Side-chain replacements in a nanobody against a phosphatase-domain protein

The target is a phosphotyrosine protein phosphatase I domain-containing protein from leotiomyceta.

Target sequence: MTDSNNISVLFVCLGNICRSTMAEGVFRSLAKSNPRIGEVDSAGTGAYHTLDPPDYRTMATLRKHSITDYDHGARQVRGEDFHNFDYIFAMDHYNLRDLQRLQNKVNNKGPKSKANLMLFGEFGGKKQAEEVGDPYYGADNGFEVVFEQVSRFSRNFLDEVVNKKQ

Starting nanobody, numbered sequentially along the chain: EVQLQASGGGFVQPGGSLRLSCAASGSLSGVFAIGWFRQAPGKEREFVSAIIISRPDLSYYADSVKGRFTISRDNSKNTVYLQMNSLRAEDTATYYCAPRGYGSSSGEYSYWGQGTQVTVSS

A model of the two together, with the target as the first chain:
Amino acid sequence: MTDSNNISVLFVCLGNICRSTMAEGVFRSLAKSNPRIGEVDSAGTGAYHTLDPPDYRTMATLRKHSITDYDHGARQVRGEDFHNFDYIFAMDHYNLRDLQRLQNKVNNKGPKSKANLMLFGEFGGKKQAEEVGDPYYGADNGFEVVFEQVSRFSRNFLDEVVNKKQ
Amino acid sequence: EVQLQASGGGFVQPGGSLRLSCAASGSLSGVFAIGWFRQAPGKEREFVSAIIISRPDLSYYADSVKGRFTISRDNSKNTVYLQMNSLRAEDTATYYCAPRGYGSSSGEYSYWGQGTQVTVSS
Repeated sequence: MTDSNNISVLFVCLGNICRSTMAEGVFRSLAKSNPRIGEVDSAGTGAYHTLDPPDYRTMATLRKHSITDYDHGARQVRGEDFHNFDYIFAMDHYNLRDLQRLQNKVNNKGPKSKANLMLFGEFGGKKQAEEVGDPYYGADNGFEVVFEQVSRFSRNFLDEVVNKKQ
Repeated sequence: EVQLQASGGGFVQPGGSLRLSCAASGSLSGVFAIGWFRQAPGKEREFVSAIIISRPDLSYYADSVKGRFTISRDNSKNTVYLQMNSLRAEDTATYYCAPRGYGSSSGEYSYWGQGTQVTVSS
């Protein structure tokens, strides 16, 4: 039961330093002992921060909530991600639009993508999907808002899709 | 603050292999990543590969070396390695390793140390 072929998840925002790294850190922590979860990663739609560590405020927020074993080097989404991940979660509609464009290119060039591409906020527990706003230029409490959102989405995804998969 | 020393360069024929070492004197505490860079005469220094110290399973490669080069770390020796296979003439350069901290500006690797020369020629 160490097979990582179950469910692999990729979190995507613009720069891969704030929102998607927060989501990855939280999700890895929640899924740590879940044998149904395969590879977990994050990436950006842009290359602005390639190989940068997560934003210090993201790391501080994770540490505040006792998540101390996460680290990451920023990277851009690649075409092969659409063949390697079962779920690709966008943080906002701009991310989703860019990812849809890339997925269409992948599907037009060869084998169809296996990835389920959607907003992470589809798992918000509300009628309408939530966006996770970019906290980069805002006040520091914006990072706590992101943490609450991605924690709730992660728990709901695990409960509704992974642990109750039919 | 941490001093890094690159070694293991040499002369090799095209298609050959070399293994470079990046040895740290002192603690890697506070180091986010160790990167390999190279500079050929008359060219700018370019990124080759990097490894995340706290997550050595996370490694990154320039497109020009993907599939041919492998970066790794030996925790017991405070040493990062660059295994270079299928070497080509265009890989000829002085190779440097450098540390990057968490508090640095984006993309900043500090202190470059001495490099090691790799020459790929028949």

Every structure and every effect on binding here is a computational prediction, not a measurement.

1. Q: Binder residues Ala33 in CDR1 and Ser110 in CDR3 make no lasting contact with the target. Would the Ala33Asp/Ser110Asp mutant be predicted to bind less well than the starting design? A: Yes, less well. The mutant has no reliable placement on the target. Added negative charge may be unwelcome near the target's Asp52 and Asp71.

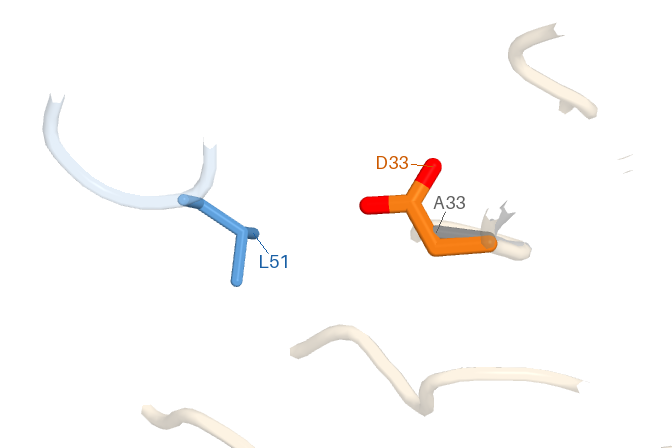
Ala33Asp overlaid on the earlier pose near target Leu51, with the old side chain gray, the new one orange and the target blue. Dashes in these pictures mark polar contacts in a single prediction; the description keeps to bonds found in a majority of the models.

2. Q: In CDR3, Tyr102 lies against target Pro53 and Asp71 and hydrogen-bonds to the latter, while the binder's Tyr109 grazes target Leu51. Is Tyr102Val with Tyr109Trp a predicted upgrade? A: No, a downgrade. No dependable binding mode emerges. Valine cannot supply tyrosine's hydrogen bond, although the bulky tryptophan could also be responsible.

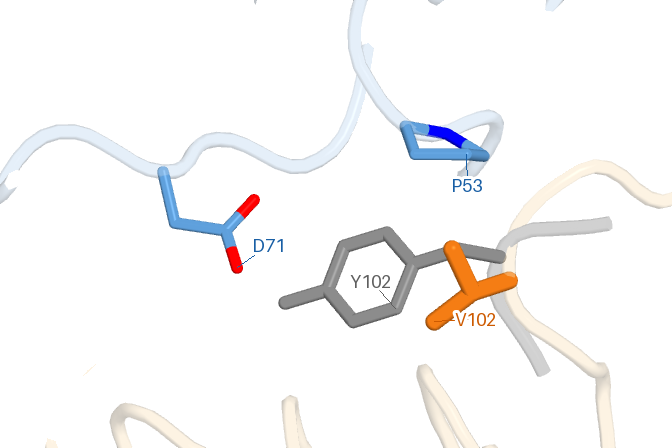
Tyr102Val with target Pro53 and Asp71.

3. Q: Ile52 in CDR2 brushes target Asp71 and Gly73, and Ser106 in CDR3 has no steady partner. Is Ile52Phe with Ser106Gln expected to give the target a stronger partner than the current lead? A: No, a weaker one. The mutant's position is uncertain, so contacts cannot explain the result. A phenyl ring may be too large for this spot.

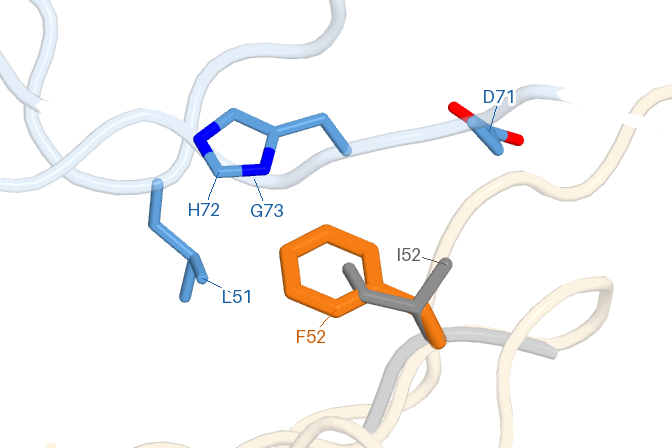
Ile52Phe overlaid on the earlier pose, with target Leu51, Asp71, His72 and Gly73.

4. Q: Phe32 in CDR1 rests on target Asp52, Pro53, Asp71 and His72, while Leu58 in CDR2 skims target Asp71, His72 and Gly73. Does the Phe32Trp/Leu58Glu mutant show enhanced predicted affinity over the current lead? A: No, diminished. It does not dock convincingly. Tryptophan may overfill the phenylalanine's space, and glutamate may be repelled by the acidic surface.

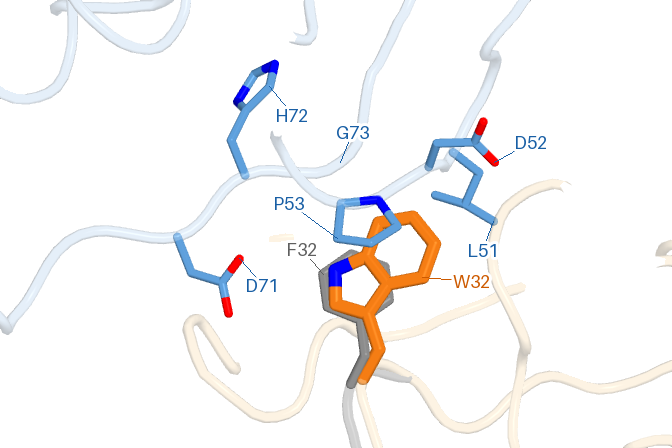
Phe32Trp overlaid on the earlier pose, with target Asp52, Pro53, Asp71 and His72.

5. Q: Arg100 in CDR3 forms a salt bridge with target Asp52 and a hydrogen bond to the backbone of target Leu51. The binder's Tyr102 engages target Pro53 and Asp71. Does Arg100Lys with Tyr102Trp reduce the binder's computed affinity? A: Yes, it reduces it. No trustworthy new contacts can be assigned. Lysine keeps the charge and tryptophan the aromatic character, but either may lack the hydrogen-bonding geometry of the original.

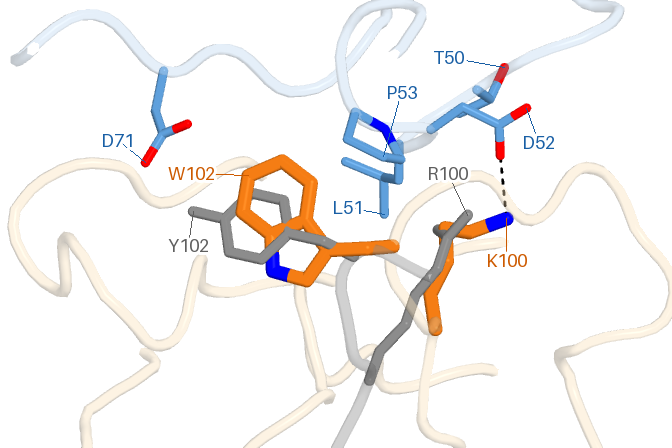
Arg100Lys and Tyr102Trp with target Thr50, Leu51, Asp52, Pro53 and Asp71.

6. Q: The binder's Leu58 lightly touches target Asp71, His72 and Gly73, and its Ser106 holds no lasting contact. Is the Leu58Arg/Ser106Arg mutant predicted to be worse at binding than the current lead? A: No, it is better, and both replacements carry forward. Arg58 forms a salt bridge with target Asp41 and hydrogen-bonds to target His72 and the Gly73 backbone, despite lying near target Arg75. Arg106 rests on target His49 and pairs with target Asp52. Elsewhere in the binder, Arg55 gains a hydrogen bond to target His72, while Phe32 leaves target Asp71. Matching positive side chains to acidic ones probably helps, though neither replacement can be credited alone.

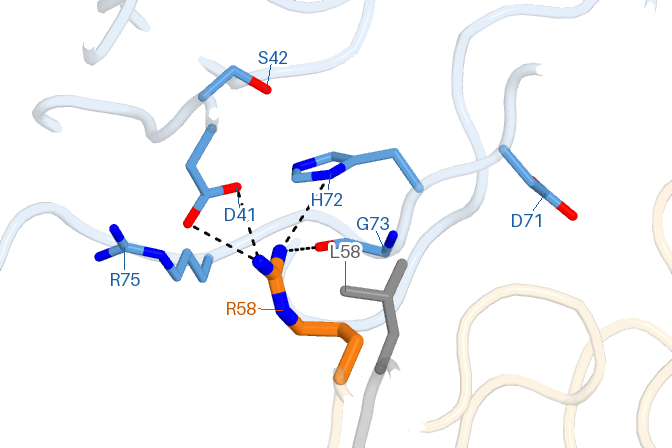
Leu58Arg with target Asp41, His72, Gly73 and Arg75.

7. Q: Arg55 in CDR2 now forms salt bridges with target Glu24 and Asp41 and hydrogen-bonds to target His72 and the Asp71 backbone. The binder's Arg100 holds target Leu51 and Asp52. Would the Arg55Lys/Arg100Gly mutant be expected to bind less well than the current lead? A: Yes, far less well. Its placement becomes unreliable. Glycine cannot form a salt bridge, and lysine probably cannot reach as many partners as arginine's broad guanidinium group.

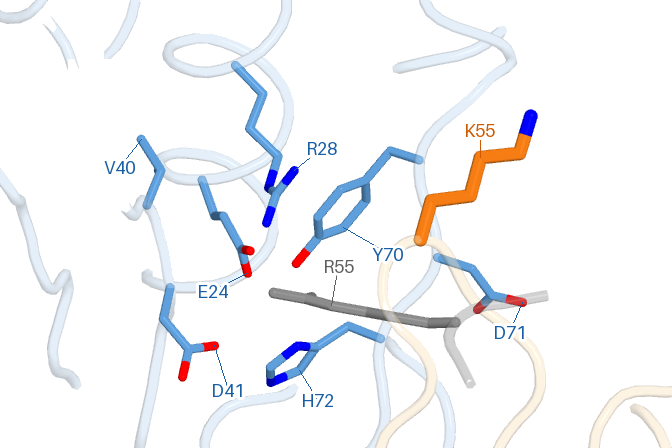
Arg55Lys overlaid on the earlier pose, with target Glu24, Asp41, Asp71 and His72.

8. Q: The binder's Arg55 pairs with target Glu24 and Asp41, and its Arg100 with target Asp52. Is Arg55Gly with Arg100Leu a computed upgrade? A: No, a large downgrade. The complex has no well-defined arrangement. Both new residues are uncharged, which likely leaves acidic groups in separate parts of the site without partners.

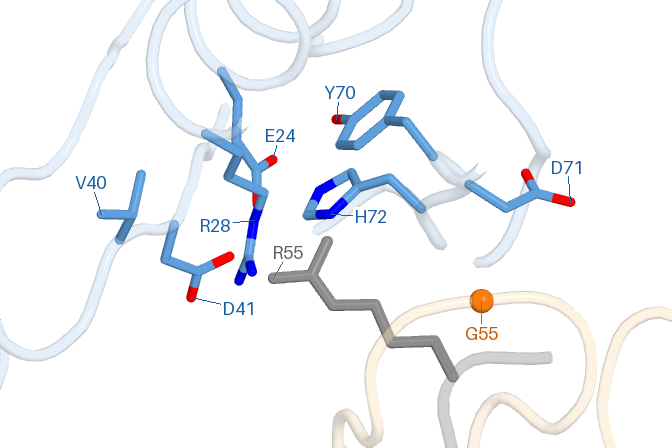
Arg55Gly with target Glu24, Arg28, Asp41, Asp71 and His72.

9. Q: The binder's Arg55 links target Glu24, Asp41, Asp71 and His72, while its Arg106 meets target His49 and Asp52. Is Arg55Ser with Arg106Lys predicted to give the target a stronger partner than the current lead? A: No, a weaker one. Ser55 only grazes target Asp71, and Lys106 finds no steady contact. The binder's Arg58 picks up target Glu24 and the Asp71 backbone, and its Phe32 returns to target Asp71, but these gains apparently do not cover the losses.

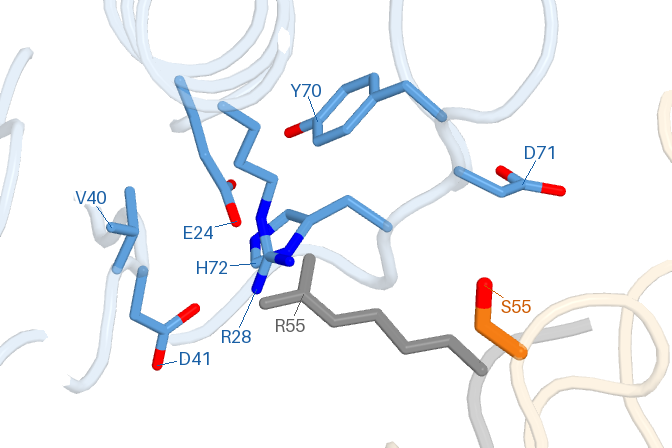
Arg55Ser with target Glu24, Asp41, Asp71 and His72.

10. Q: The binder's Phe32 sits against target Asp52, Pro53 and His72, and Gly107 in CDR3 just reaches target Asp52. Does the Phe32Leu/Gly107Thr mutant show enhanced modelled affinity over the current lead? A: No, greatly diminished. No credible pose remains. Leucine lacks the flat face that suits packing against proline and histidine rings, and threonine may restrict a loop that needs glycine's flexibility.

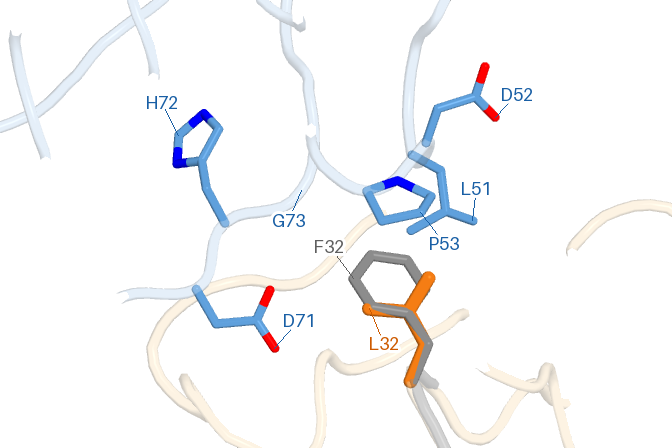
Phe32Leu overlaid on the earlier pose, with target Asp52, Pro53 and His72.

11. Q: In CDR2, Ser54 hydrogen-bonds to target Asp71, and its neighbor Arg55 bridges target Glu24 and Asp41. Does Ser54Ile with Arg55Phe reduce the binder's predicted affinity? A: Yes, it reduces it sharply. The mutant cannot be placed with confidence. Hydrophobic side chains are probably a poor match for carboxylates, which are costly to cover without offering hydrogen bonds.

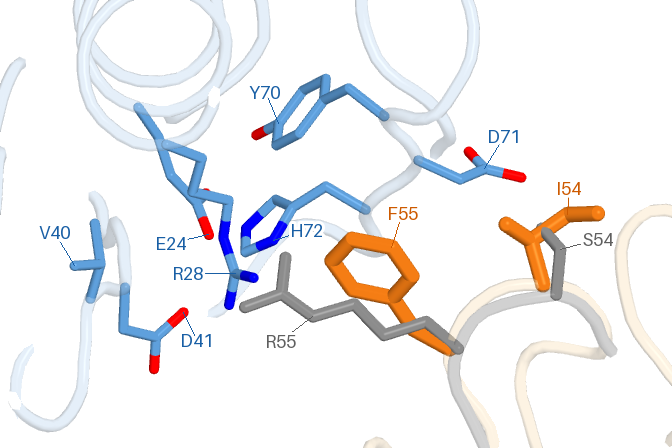
Ser54Ile and Arg55Phe overlaid on the earlier pose, with target Glu24, Asp41, Asp71 and His72.

12. Q: The binder's Phe32 contacts target Asp52, Pro53 and His72, and its Arg106 contacts target His49 and Asp52. Is the Phe32Met/Arg106Gln mutant expected to be worse at binding than the current lead? A: Yes, far worse. Its docking is unresolved. Trading a rigid ring for a flexible chain may loosen the packing, while neutral glutamine cannot keep the salt bridge.

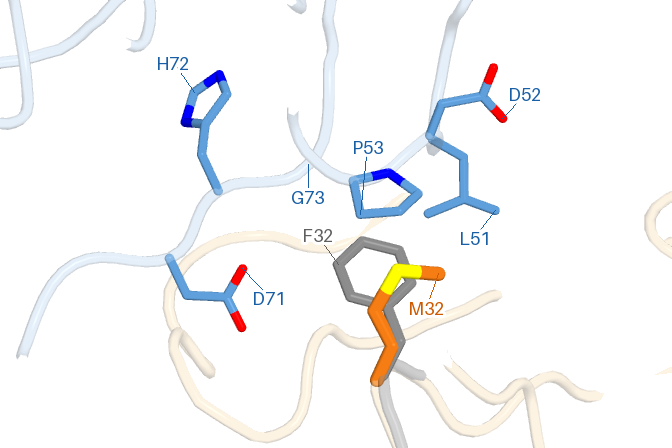
Phe32Met overlaid on the earlier pose, with target Asp52, Pro53 and His72.

13. Q: The binder's Phe32 nestles against target Asp52, Pro53 and His72, while its Tyr109 brushes target Leu51. Would the Phe32Tyr/Tyr109Met mutant be predicted to bind less well than the current lead? A: Yes, far less well. There are no dependable contacts to show why. Position 32 may have no room for a hydroxyl, or position 109 may need its ring.

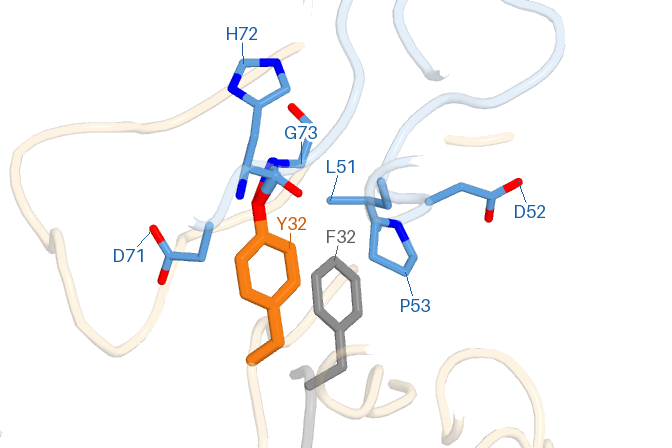
Phe32Tyr with target Leu51, Asp52, Pro53 and His72.

14. Q: The binder's Arg55 and Arg58 both engage target Asp41 and His72, and the former also reaches target Glu24. Is Arg55Asp with Arg58Trp a predicted upgrade? A: No, a steep downgrade. No convincing complex results. Aspartate likely turns attraction into repulsion, and tryptophan brings bulk without positive charge.

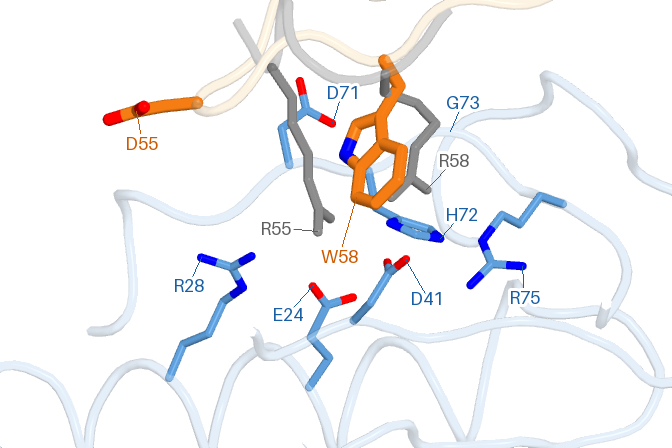
Arg55Asp and Arg58Trp overlaid on the earlier pose, with target Glu24, Asp41, His72 and Arg75.

15. Q: The binder's Ser54 and Tyr102 each hydrogen-bond to target Asp71, and the tyrosine also leans on target Pro53. Is Ser54Asn with Tyr102Arg expected to give the target a stronger partner than the current lead? A: Yes, a stronger partner, and both replacements are kept. Arg102 preserves the packing on target Pro53 and forms a salt bridge with target Asp71, which Asn54 only skims. The binder's Arg58 settles against target Gly73 and Arg75, near the like-charged target Arg78. The new salt bridge plausibly outweighs the lost hydrogen bonds, though the replacements are not tested separately.

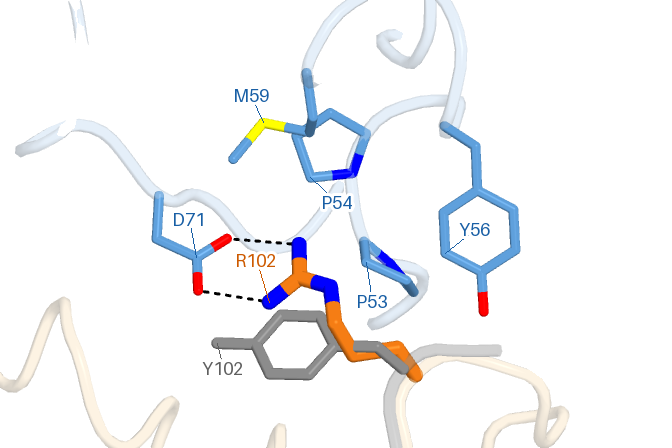
Tyr102Arg with target Pro53, Pro54, Tyr56, Met59 and Asp71.

16. Q: The binder's Ala33 now grazes target Leu51, while its Arg100 bonds to that residue's backbone and pairs with target Asp52. Does the Ala33Phe/Arg100Gly mutant show enhanced computed affinity over the current lead? A: No, diminished. Phe33 presses against target Leu51, but the binder's framework Phe47 loses that same contact, and Gly100 has no steady partner. Exchanging one hydrophobic contact for another seems not to repay the loss of the arginine's polar bonds.

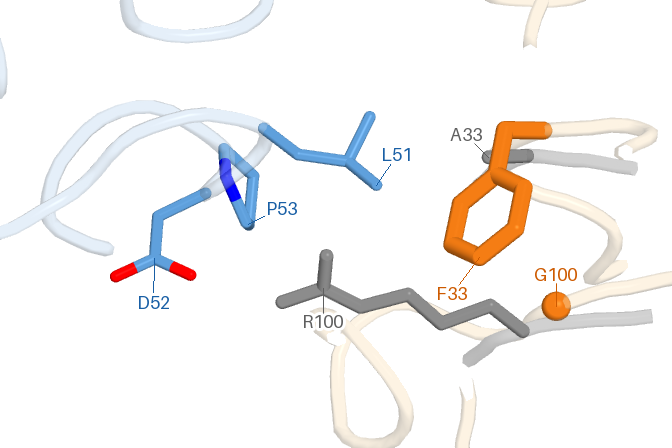
Ala33Phe and Arg100Gly with target Leu51, Asp52 and Pro53.

17. Q: The binder's Ile52 now rests on target Gly73, and its Arg55 engages target Glu24, Asp41, Asp71 and His72. Does Ile52Leu with Arg55Ile reduce the binder's modelled affinity? A: Yes, it reduces it greatly. Leu52 shifts to target His72, and Ile55 keeps only the packing on target Asp71. The binder's Arg58 leaves target Gly73 and Arg75 for target Glu24 and the Val40 backbone, close to target Arg28. One arginine apparently cannot do the work of both.

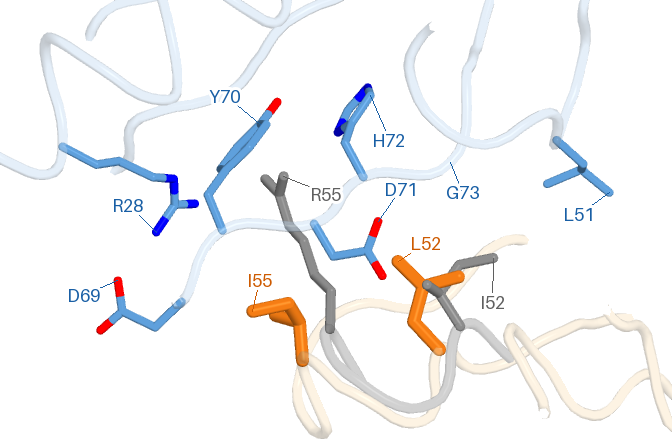
Ile52Leu and Arg55Ile with target Arg28, Asp71, His72 and Gly73.

18. Q: In CDR3, Gly103 has no lasting target contact and Tyr109 only skims target Leu51. Is the Gly103Ser/Tyr109Phe mutant predicted to be worse at binding than the current lead? A: No, it is better, and both replacements are kept. Phe109 packs against target Leu51, while Ser103 still has no steady partner. A ring without a hydroxyl may suit the nonpolar leucine better, although serine could contribute by shaping the loop.

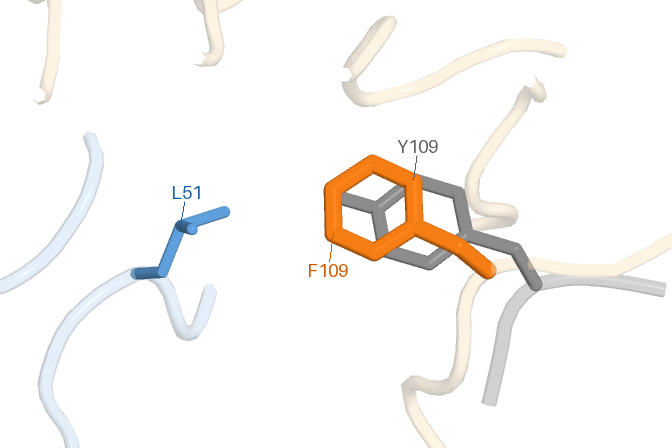
Tyr109Phe with target Leu51.

The best design overall is mutant 18, which carries Ser54Asn, Leu58Arg, Tyr102Arg, Gly103Ser, Ser106Arg and Tyr109Phe. It is predicted to bind far better than the starting nanobody, through a confidently modelled interface.

Final sequence: EVQLQASGGGFVQPGGSLRLSCAASGSLSGVFAIGWFRQAPGKEREFVSAIIINRPDRSYYADSVKGRFTISRDNSKNTVYLQMNSLRAEDTATYYCAPRGRSSSRGEFSYWGQGTQVTVSS

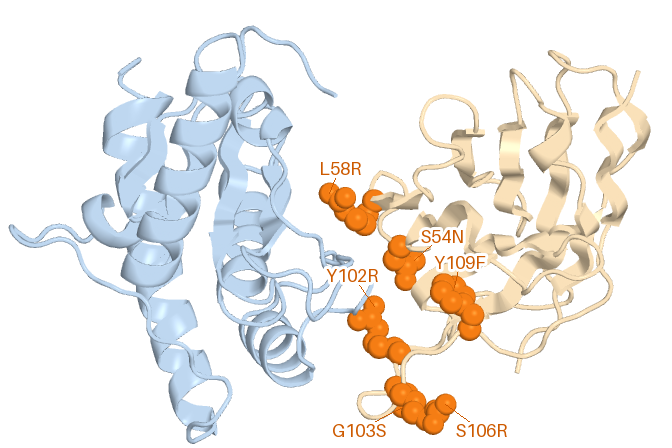
The whole final complex, with the target pale blue, the binder pale orange and the side chains that differ from the start as orange spheres.

Against this target, the predictions favor arginines placed opposite acidic residues. Binder Arg55 pairs with target Glu24 and Asp41, binder Arg58 with target Asp41, binder Arg100 with target Asp52, and binder Arg102 with target Asp71. The target's nearby Arg28, Arg75 and Arg78 appear to tolerate this. The case for binder Arg106 is less certain, since it is not among the main final contacts, and binder Asn54 and Ser103 may simply be passengers.

The predictions also favor close packing around these charges. Binder Phe32 covers target Leu51, Asp52, Pro53 and His72, binder Phe109 meets target Leu51, and binder Ile52 rests on target Gly73. The binder's framework Tyr60, never varied, lies against target Thr50, Leu51 and Gly73 and hydrogen-bonds to the target backbone at Gly73 and Ala74.

They disfavor adding acidic side chains, replacing binder Arg55 or Arg100 even with lysine, and exchanging binder Phe32 for a larger, more polar or nonaromatic residue. Because every mutant carries a pair of replacements, these preferences are inferred from recurring patterns and are not isolated effects.